The target was the bacterial cell division protein BolA.

Target sequence: MDAATVEALLQADLADCEFVVNGEGANYDITVVGDVFEGLRPVQRQQRVYAALSDTIASGDIHAVNIRTYTRAQWQQQSQG

Starting antibody Fv, numbered sequentially along each of VH and VL: VH: EVQLVESGGGLVQPGGSLRLSCAASEFTISNYKMSWVRQAPGKGLEWVSVILTSGLTYYADSVKGRFTISRDNSKNTLYLQMNSLRAEDTGVYYCARNNIFYLDYWGQGTLVTVSS VL: DIQMTQSPSSLSASVGDRVTITCQASQDKKLLVNWYQQKPGKAPKLLIFDVNPLRTGVPSRFSASGSGTDFTFTISSLQPEDIATYYCHQSSSKSWTFGQGTRLEIK

This is the structural model for those sequences.
Amino acid sequence: MDAATVEALLQADLADCEFVVNGEGANYDITVVGDVFEGLRPVQRQQRVYAALSDTIASGDIHAVNIRTYTRAQWQQQSQG
Amino acid sequence: EVQLVESGGGLVQPGGSLRLSCAASEFTISNYKMSWVRQAPGKGLEWVSVILTSGLTYYADSVKGRFTISRDNSKNTLYLQMNSLRAEDTGVYYCARNNIFYLDYWGQGTLVTVSS
Amino acid sequence: DIQMTQSPSSLSASVGDRVTITCQASQDKKLLVNWYQQKPGKAPKLLIFDVNPLRTGVPSRFSASGSGTDFTFTISSLQPEDIATYYCHQSSSKSWTFGQGTRLEIK
């Protein structure tokens, strides 16, 4: 699997989000920024992102993902520092 | 300091091809989205293309199918291959670094003139 | 695609005046809008990113705000060195759009 394919899967399922995807093979670092995460608890945010990748995780093409999620407001606060 | 230096601009006839280069220094190009932005003489800024950190690419409709953005991470260099050039492609082409939502560093541009 | 409609197209003001430029998005996508300054013969320069934060080194007379489809850029007290064309900008993974620009002159 490559990072471009991982990001394409994310974009297909999370249409109004922005992504930073780094990694190769079976291990990826993923940052997702979008307001789909408003009102979601951390576990729910993780689950929402995993849903976009569920088939590739089940097939074993992806083993490990490190996922960070932000609303647009949270991203704005974080990027000021 | 972060620097972006474009090269490869010049005079070319309609239907011709040109390859632009953008050499990056003081940062690793693959860690950022990278864009080409152009400006026709006396006109505003027009986004042309972006390459994402993942390697996904996107293009403005006006250049889709004719232009190809790419990078060579070993040379820390961004490219724009321009084919089937038209007079309306004339302008200054800027290379810019993206920080997800904004363009924080810009090169000084390279002029492309498409004219018979 | 999201279009950014910037107004006015040109503006003439006196030193010390408050200057306001607006930018309207064609859709409400909770955009993070950025503002660039371009002086004649120079590359554009980022002033304001992510709606309102100022880039380091940008004077405090510059500010911006907005939400939904309406975004505003303000110079609180115009200075001679602020003569430039100003652009609003939004970007996403698939769409990158600039306003058409506002040319600012001193009377």

All structures and binding changes described here came from computational prediction, and none was measured in the lab.

Compared with the starting design, which served as the first baseline, the VL S93P mutant was predicted to be about an equally good binder. In CDR-L3, VL S93 had hydrogen-bonded to target E18 through both its backbone and its side chain. Proline has neither a hydroxyl nor a backbone NH to donate, and its ring simply rested against E18. That contact may have made up for the lost bonds, or the bonds may have contributed little to begin with. The baseline kept its serine.

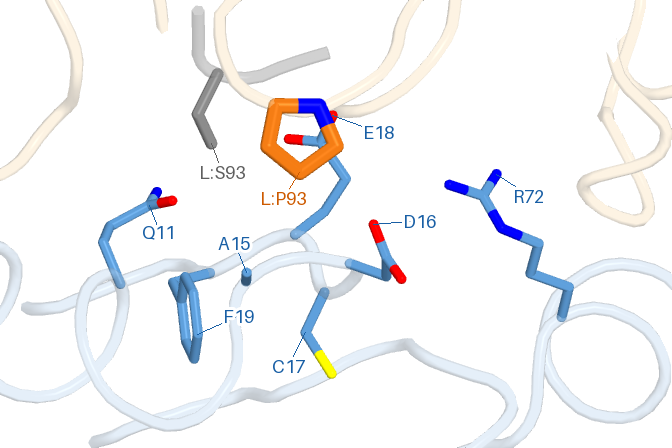
VL S93P is shown near target C17, E18, F19 and R72, with the old side chain in gray, the new one in orange and the target's residues in blue. Only one of the repeated predictions is pictured each time, with dashes for its possible hydrogen bonds; some don't hold up in repeat predictions, and the text doesn't count them.

The VH K33W mutant was classed by the prediction as strongly affinity-lowering. VH K33, in CDR-H1, had formed a salt bridge with E18 on a strand of the target. With tryptophan there, the complex could not be modelled reliably, so its contacts are unknown. The edit removed a positive charge facing an acidic residue and put a broad, rigid ring in place of a slender, flexible chain. Either change could have caused the drop, and the edit was discarded.

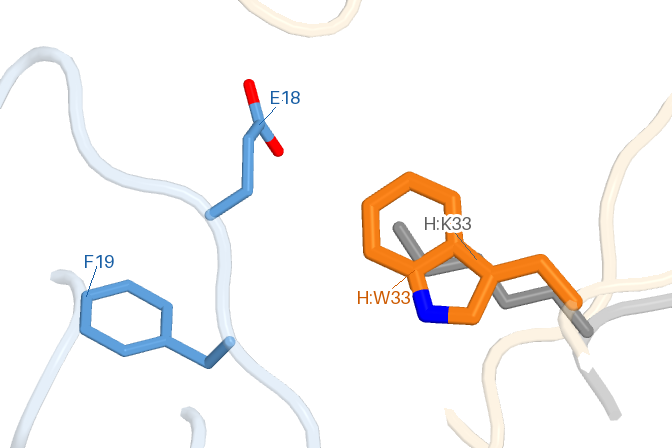
VH K33W is shown with target E18 and F19.

VH L56V was expected to leave the antibody binding BolA less tightly. The leucine, in CDR-H2, had lain across A4, E7 and A8 on the target's N-terminal helix, whereas valine reached only A4. Elsewhere, the side-chain hydrogen bond from VL S93 to target E18 disappeared. Small alanines leave a helix face open to a nonpolar partner, and valine, a carbon shorter than leucine, was probably too small to cover it. Leucine stayed in the baseline.

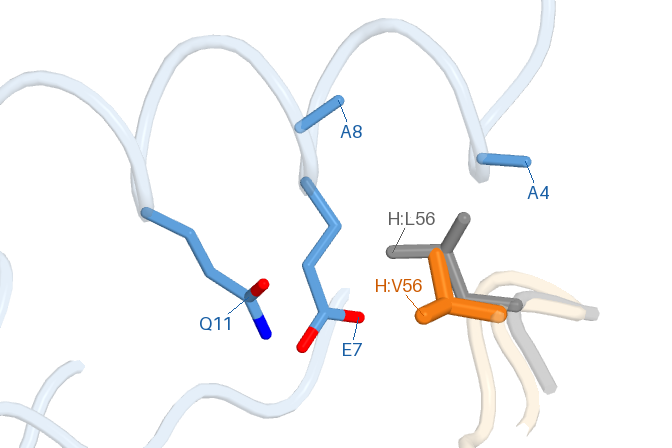
VH L56V is shown with target A4, E7, A8 and Q11.

When placed in the baseline, VL P53Y left predicted binding about where it was. The proline in CDR-L2 had sat against Q80, near the end of the target's C-terminal helix. Tyrosine leaned instead on target Q76, one helical turn earlier. The much larger side chain thus traded one glutamine for another, which apparently brought no net benefit, and it was not kept.

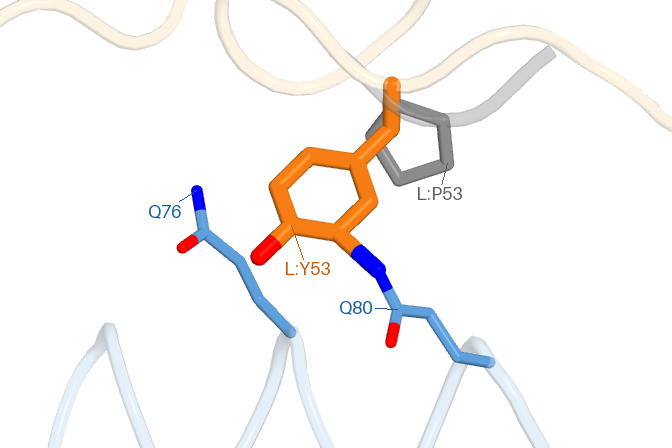
VL P53Y is shown with target Q76 and Q80.

Against the baseline, the VH T53E mutant was predicted to be the stronger binder. The threonine, in CDR-H2, had rested on target V20 and hydrogen-bonded to the backbone of V21. Glutamate kept the V20 contact and gave up the hydrogen bond. Meanwhile VH K33 left its salt bridge with target E18 for a hydrogen bond to the backbone of F19, and VL S93 lost its side-chain bond to E18.

The glutamate made no salt bridge with the target, so its benefit may have been indirect. One possibility is that its charge helped position VH K33 against the target's strand while its methylene groups covered V20. VH T53E was carried forward into a new baseline.

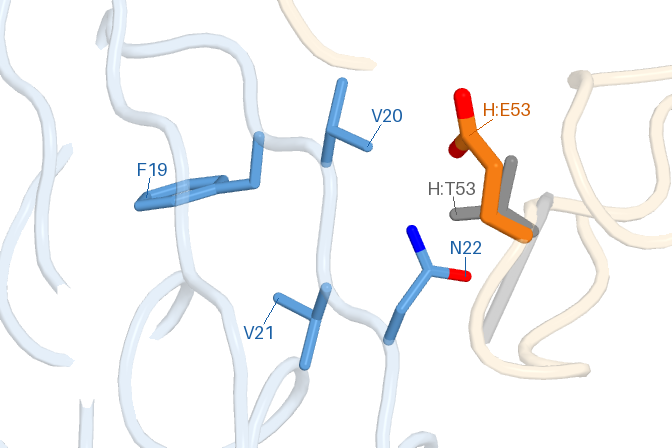
VH T53E is shown with target F19, V20, V21 and N22.

The prediction marked the VH L56I mutant as affinity-enhancing. In the updated baseline the leucine touched target A4 and E7, and isoleucine touched the same residues, so the contacts alone did not explain the gain. Isoleucine has the size of leucine but branches closer to the backbone, which may have given a snugger fit on the helix. Valine branches the same way and had fared worse, suggesting that the extra carbon mattered as well. VH L56I joined VH T53E in the baseline.

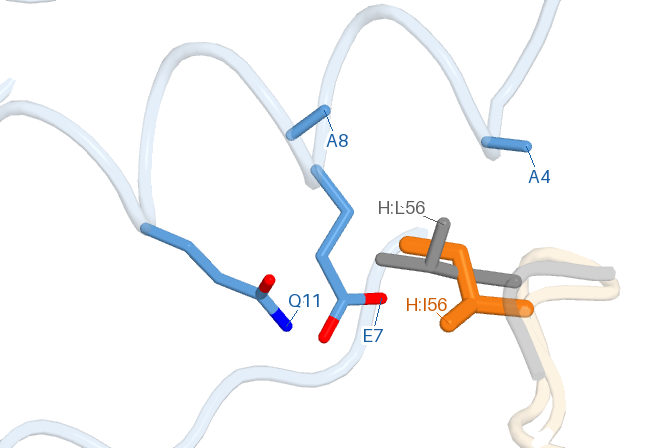
VH L56I is shown with target A4, E7, A8 and Q11.

VL N52S was modelled as leaving the antibody binding about as tightly as before. This CDR-L2 asparagine had hydrogen-bonded to target Q76 in the starting design, but in the current baseline it only grazed that residue. Serine did the same. With so slight a contact at stake, swapping one small polar side chain for another plausibly cost little and added little. The asparagine was retained.

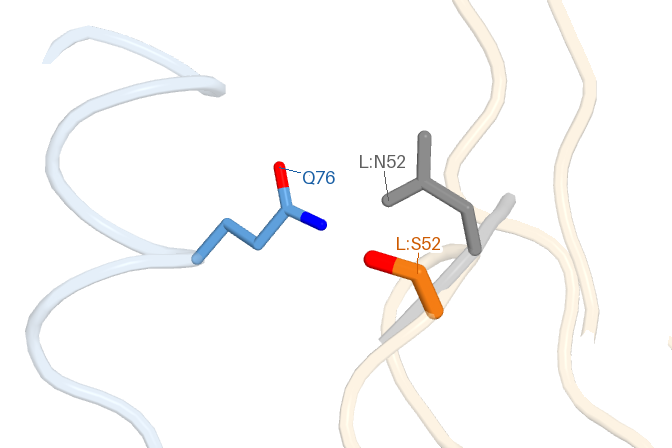
VL N52S is shown with target Q76.

Introducing VL L31F into the baseline shifted predicted binding unfavorably. Neither the leucine nor the phenylalanine at this CDR-L1 position made a consistent contact with the target, so no lost interaction accounted for the result. The aromatic ring may have disturbed the loop or its packing within the antibody, though this is conjecture. The edit was dropped.

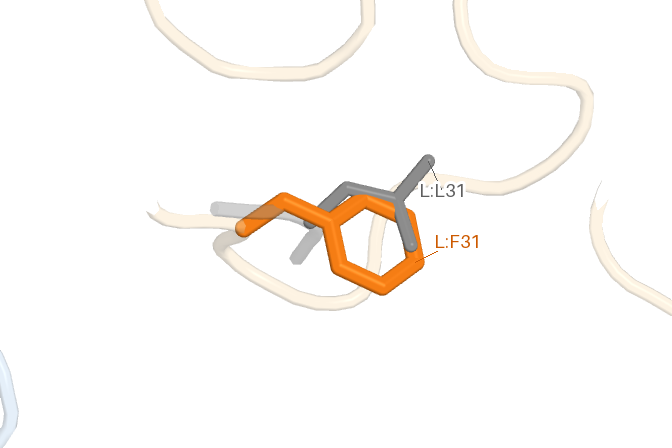
VL L31F is shown with no target residue close enough to be drawn.

Relative to the baseline, the VL K30N mutant was predicted to bind about equally well. In the starting design this CDR-L1 lysine had formed salt bridges with target D35 and E38, but by this stage it showed only a hydrogen bond from its backbone to target R72. Asparagine hydrogen-bonded to D35 instead. One polar contact replaced another, and the positive charge seemed dispensable in this setting. The baseline kept the lysine.

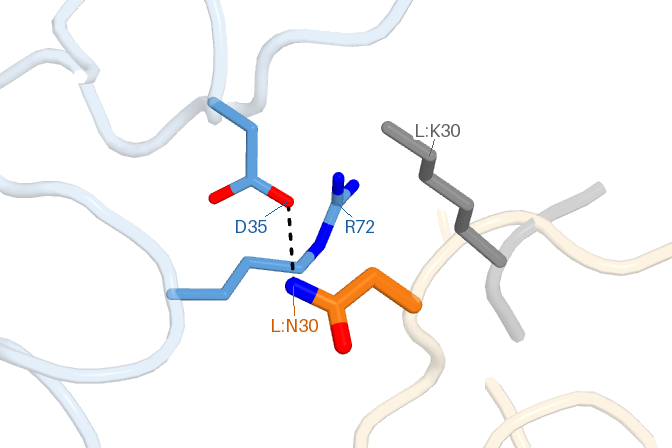
VL K30N is shown with target D35 and R72.

The VH S54R mutant was rated in the prediction as sharply affinity-lowering. VH S54, in CDR-H2, had nestled against target A3 and E7 at the start of the N-terminal helix. Its side chain hydrogen-bonded to E7, and its backbone bonded to the backbone of A4. The arginine mutant yielded no dependable model of the complex. Although arginine can pair with glutamate, the serine sat so close to the helix that there was probably no room for a long side chain. The edit was not taken forward.

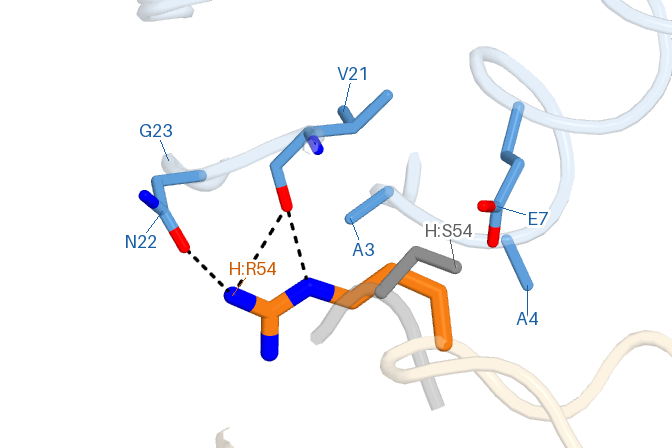
VH S54R is shown with target A3, A4, E7 and V21.

VH E53Q was expected to leave the antibody holding the target less tightly. Glutamine has nearly the shape of glutamate without its charge, and it lay on target V20 in the same way. VH K33, however, let go of the target's F19 backbone and returned to the salt bridge with E18 that it had made when VH position 53 was threonine. This supported the idea that the negative charge helped by influencing where the lysine sat. Glutamate remained in the baseline.

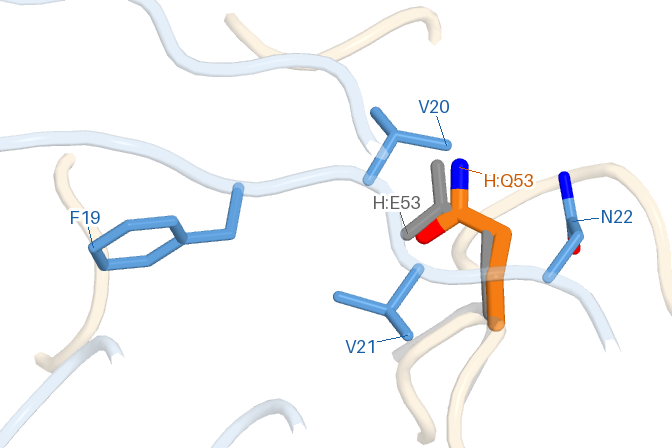
VH E53Q is shown with target F19, V20, V21 and N22.

Placed in the same baseline, VH E53D moved predicted binding in the unfavorable direction. Aspartate kept both the charge and the contact with target V20, and it added a hydrogen bond to the backbone of V21. Its shorter side chain also put the carboxylate close to target E7, where repulsion between like charges may have outweighed the new bond. Together, the glutamine and aspartate mutants suggested that this position needed both the charge and the length of glutamate, which again stayed.

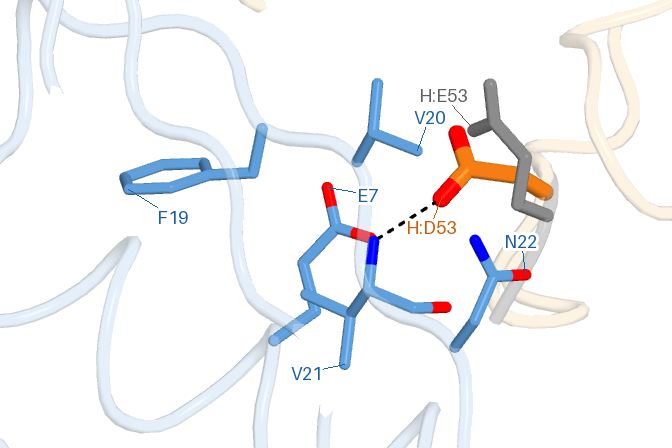
VH E53D is shown with target E7, V20 and V21.

Beside the baseline, the VL V51T mutant was predicted to be a roughly equal binder. The valine in CDR-L2 had only brushed target Q76, and threonine made no lasting contact with the target. The two side chains are similar in shape, with a hydroxyl replacing a methyl, and the position seemed too peripheral for that difference to count. Valine was left in place.

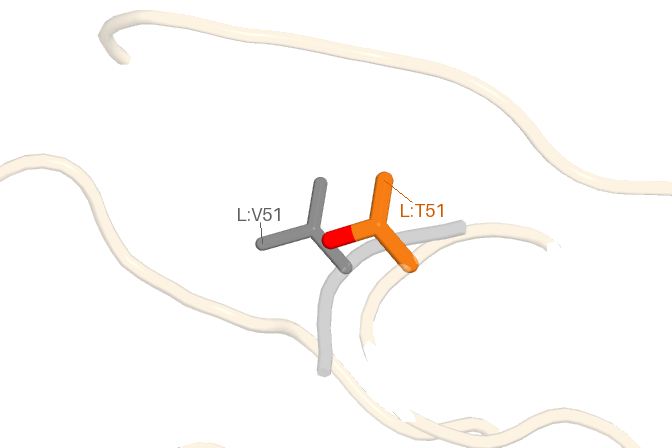
VL V51T is shown with no target residue near enough to be drawn.

The VH S54G mutant was labelled strongly affinity-lowering by the prediction. Glycine kept the backbone hydrogen bond with target A4 and bonded to E7 through its own backbone, but the serine's hydroxyl bond to E7 and its close fit against A3 and E7 were gone. Elsewhere, VH I56 gained contact with target A8 and VL V51 with target Q76, while VH E53 came close to the like-charged target E7.

That repulsion, the missing side chain and a more flexible loop could all have contributed. Since both arginine and glycine had fared far worse, the site appeared to need a side chain that was small and able to hydrogen-bond. Serine was kept.

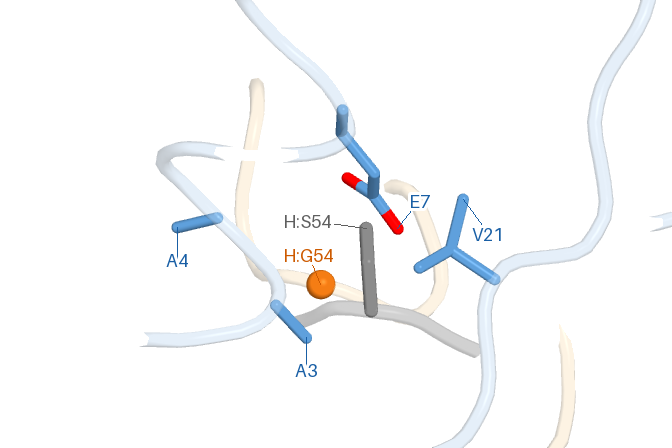
VH S54G is shown with target A3, A4, E7 and V21.

VL L31W was modelled as leaving the antibody more weakly bound. Where the leucine had no regular contact with the target, tryptophan made only a glancing one with target R72. As with phenylalanine, the contacts offered no explanation for the loss. That both aromatic residues lowered predicted binding suggested that this part of CDR-L1 accommodated bulky rings poorly. The baseline was unchanged.

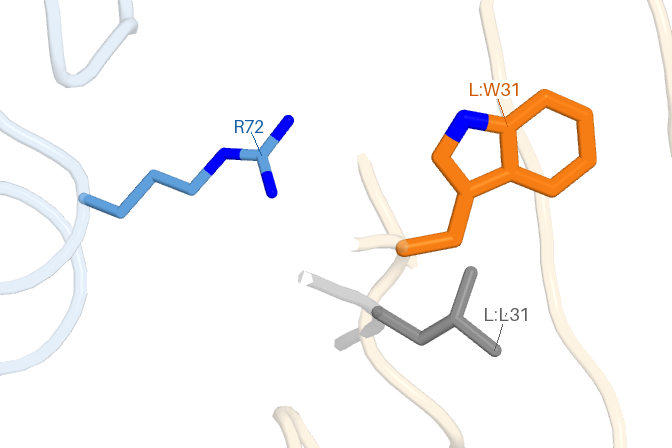
VL L31W is shown with target R72.

Added to the baseline, VL P53G shifted predicted binding favorably. The proline by now rested against target Q76, and glycine made only faint contact with Q80. The new interactions came from its neighbors in CDR-L2, as the backbone of VL D50 and the side chain of VL N52 each gained a hydrogen bond to target Q80. Removing the rigid ring probably let the loop settle against the end of the helix, something the bulky tyrosine tried earlier had not achieved. The edit was carried forward.

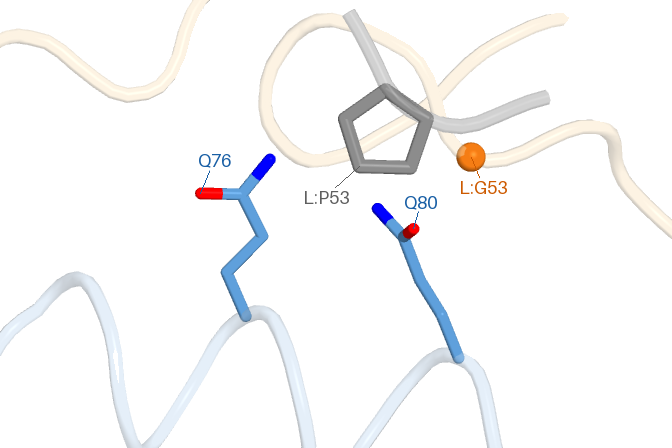
VL P53G is shown with target Q76 and Q80.

The best design overall carried VH T53E + VH L56I + VL P53G. It was predicted to bind far better than the starting design, and its interface was modelled with confidence.

Final sequence: VH: EVQLVESGGGLVQPGGSLRLSCAASEFTISNYKMSWVRQAPGKGLEWVSVILESGITYYADSVKGRFTISRDNSKNTLYLQMNSLRAEDTGVYYCARNNIFYLDYWGQGTLVTVSS VL: DIQMTQSPSSLSASVGDRVTITCQASQDKKLLVNWYQQKPGKAPKLLIFDVNGLRTGVPSRFSASGSGTDFTFTISSLQPEDIATYYCHQSSSKSWTFGQGTRLEIK

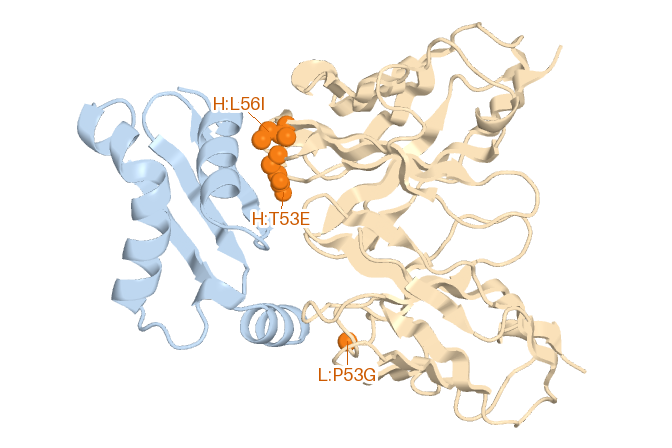
The whole final complex is shown with BolA in pale blue, the antibody in pale orange and the side chains that differ from the start as orange spheres.

On BolA's N-terminal helix, the predictions favored a close fit from CDR-H2. This meant a small hydrogen-bonding serine at VH 54 against target A3 and E7, and isoleucine at VH 56 over A4 and E7. Along the target's strand, they favored lysine at VH 33, bonded to the F19 backbone, and glutamate at VH 53, lying on V20. Other parts of the final interface were never edited, so their preferences remain untested. VH Y58 hydrogen-bonded to target Q11, and the hydrophobic VH I100 and F101 together covered target E18, V20, V33, R72 and W75.

On the C-terminal helix, the predictions favored glycine at VL 53, with VL D50 and N52 hydrogen-bonding to target Q76 and Q80, and VL D50 also to S79. VL L32 and the framework residue VL F49 lay against those same glutamines. VL positions 30, 51, 52 and 93 each tolerated the substitution tried, although all were tested before the glycine was in place.

The predictions argued most strongly against tryptophan at VH 33 and against arginine or glycine at VH 54. They also disfavored shortening VH 56 to valine, neutralizing or shortening the glutamate at VH 53, and placing aromatic rings at VL 31. In general, they favored side chains sized to the target's surface, with acidic groups kept clear of target E7.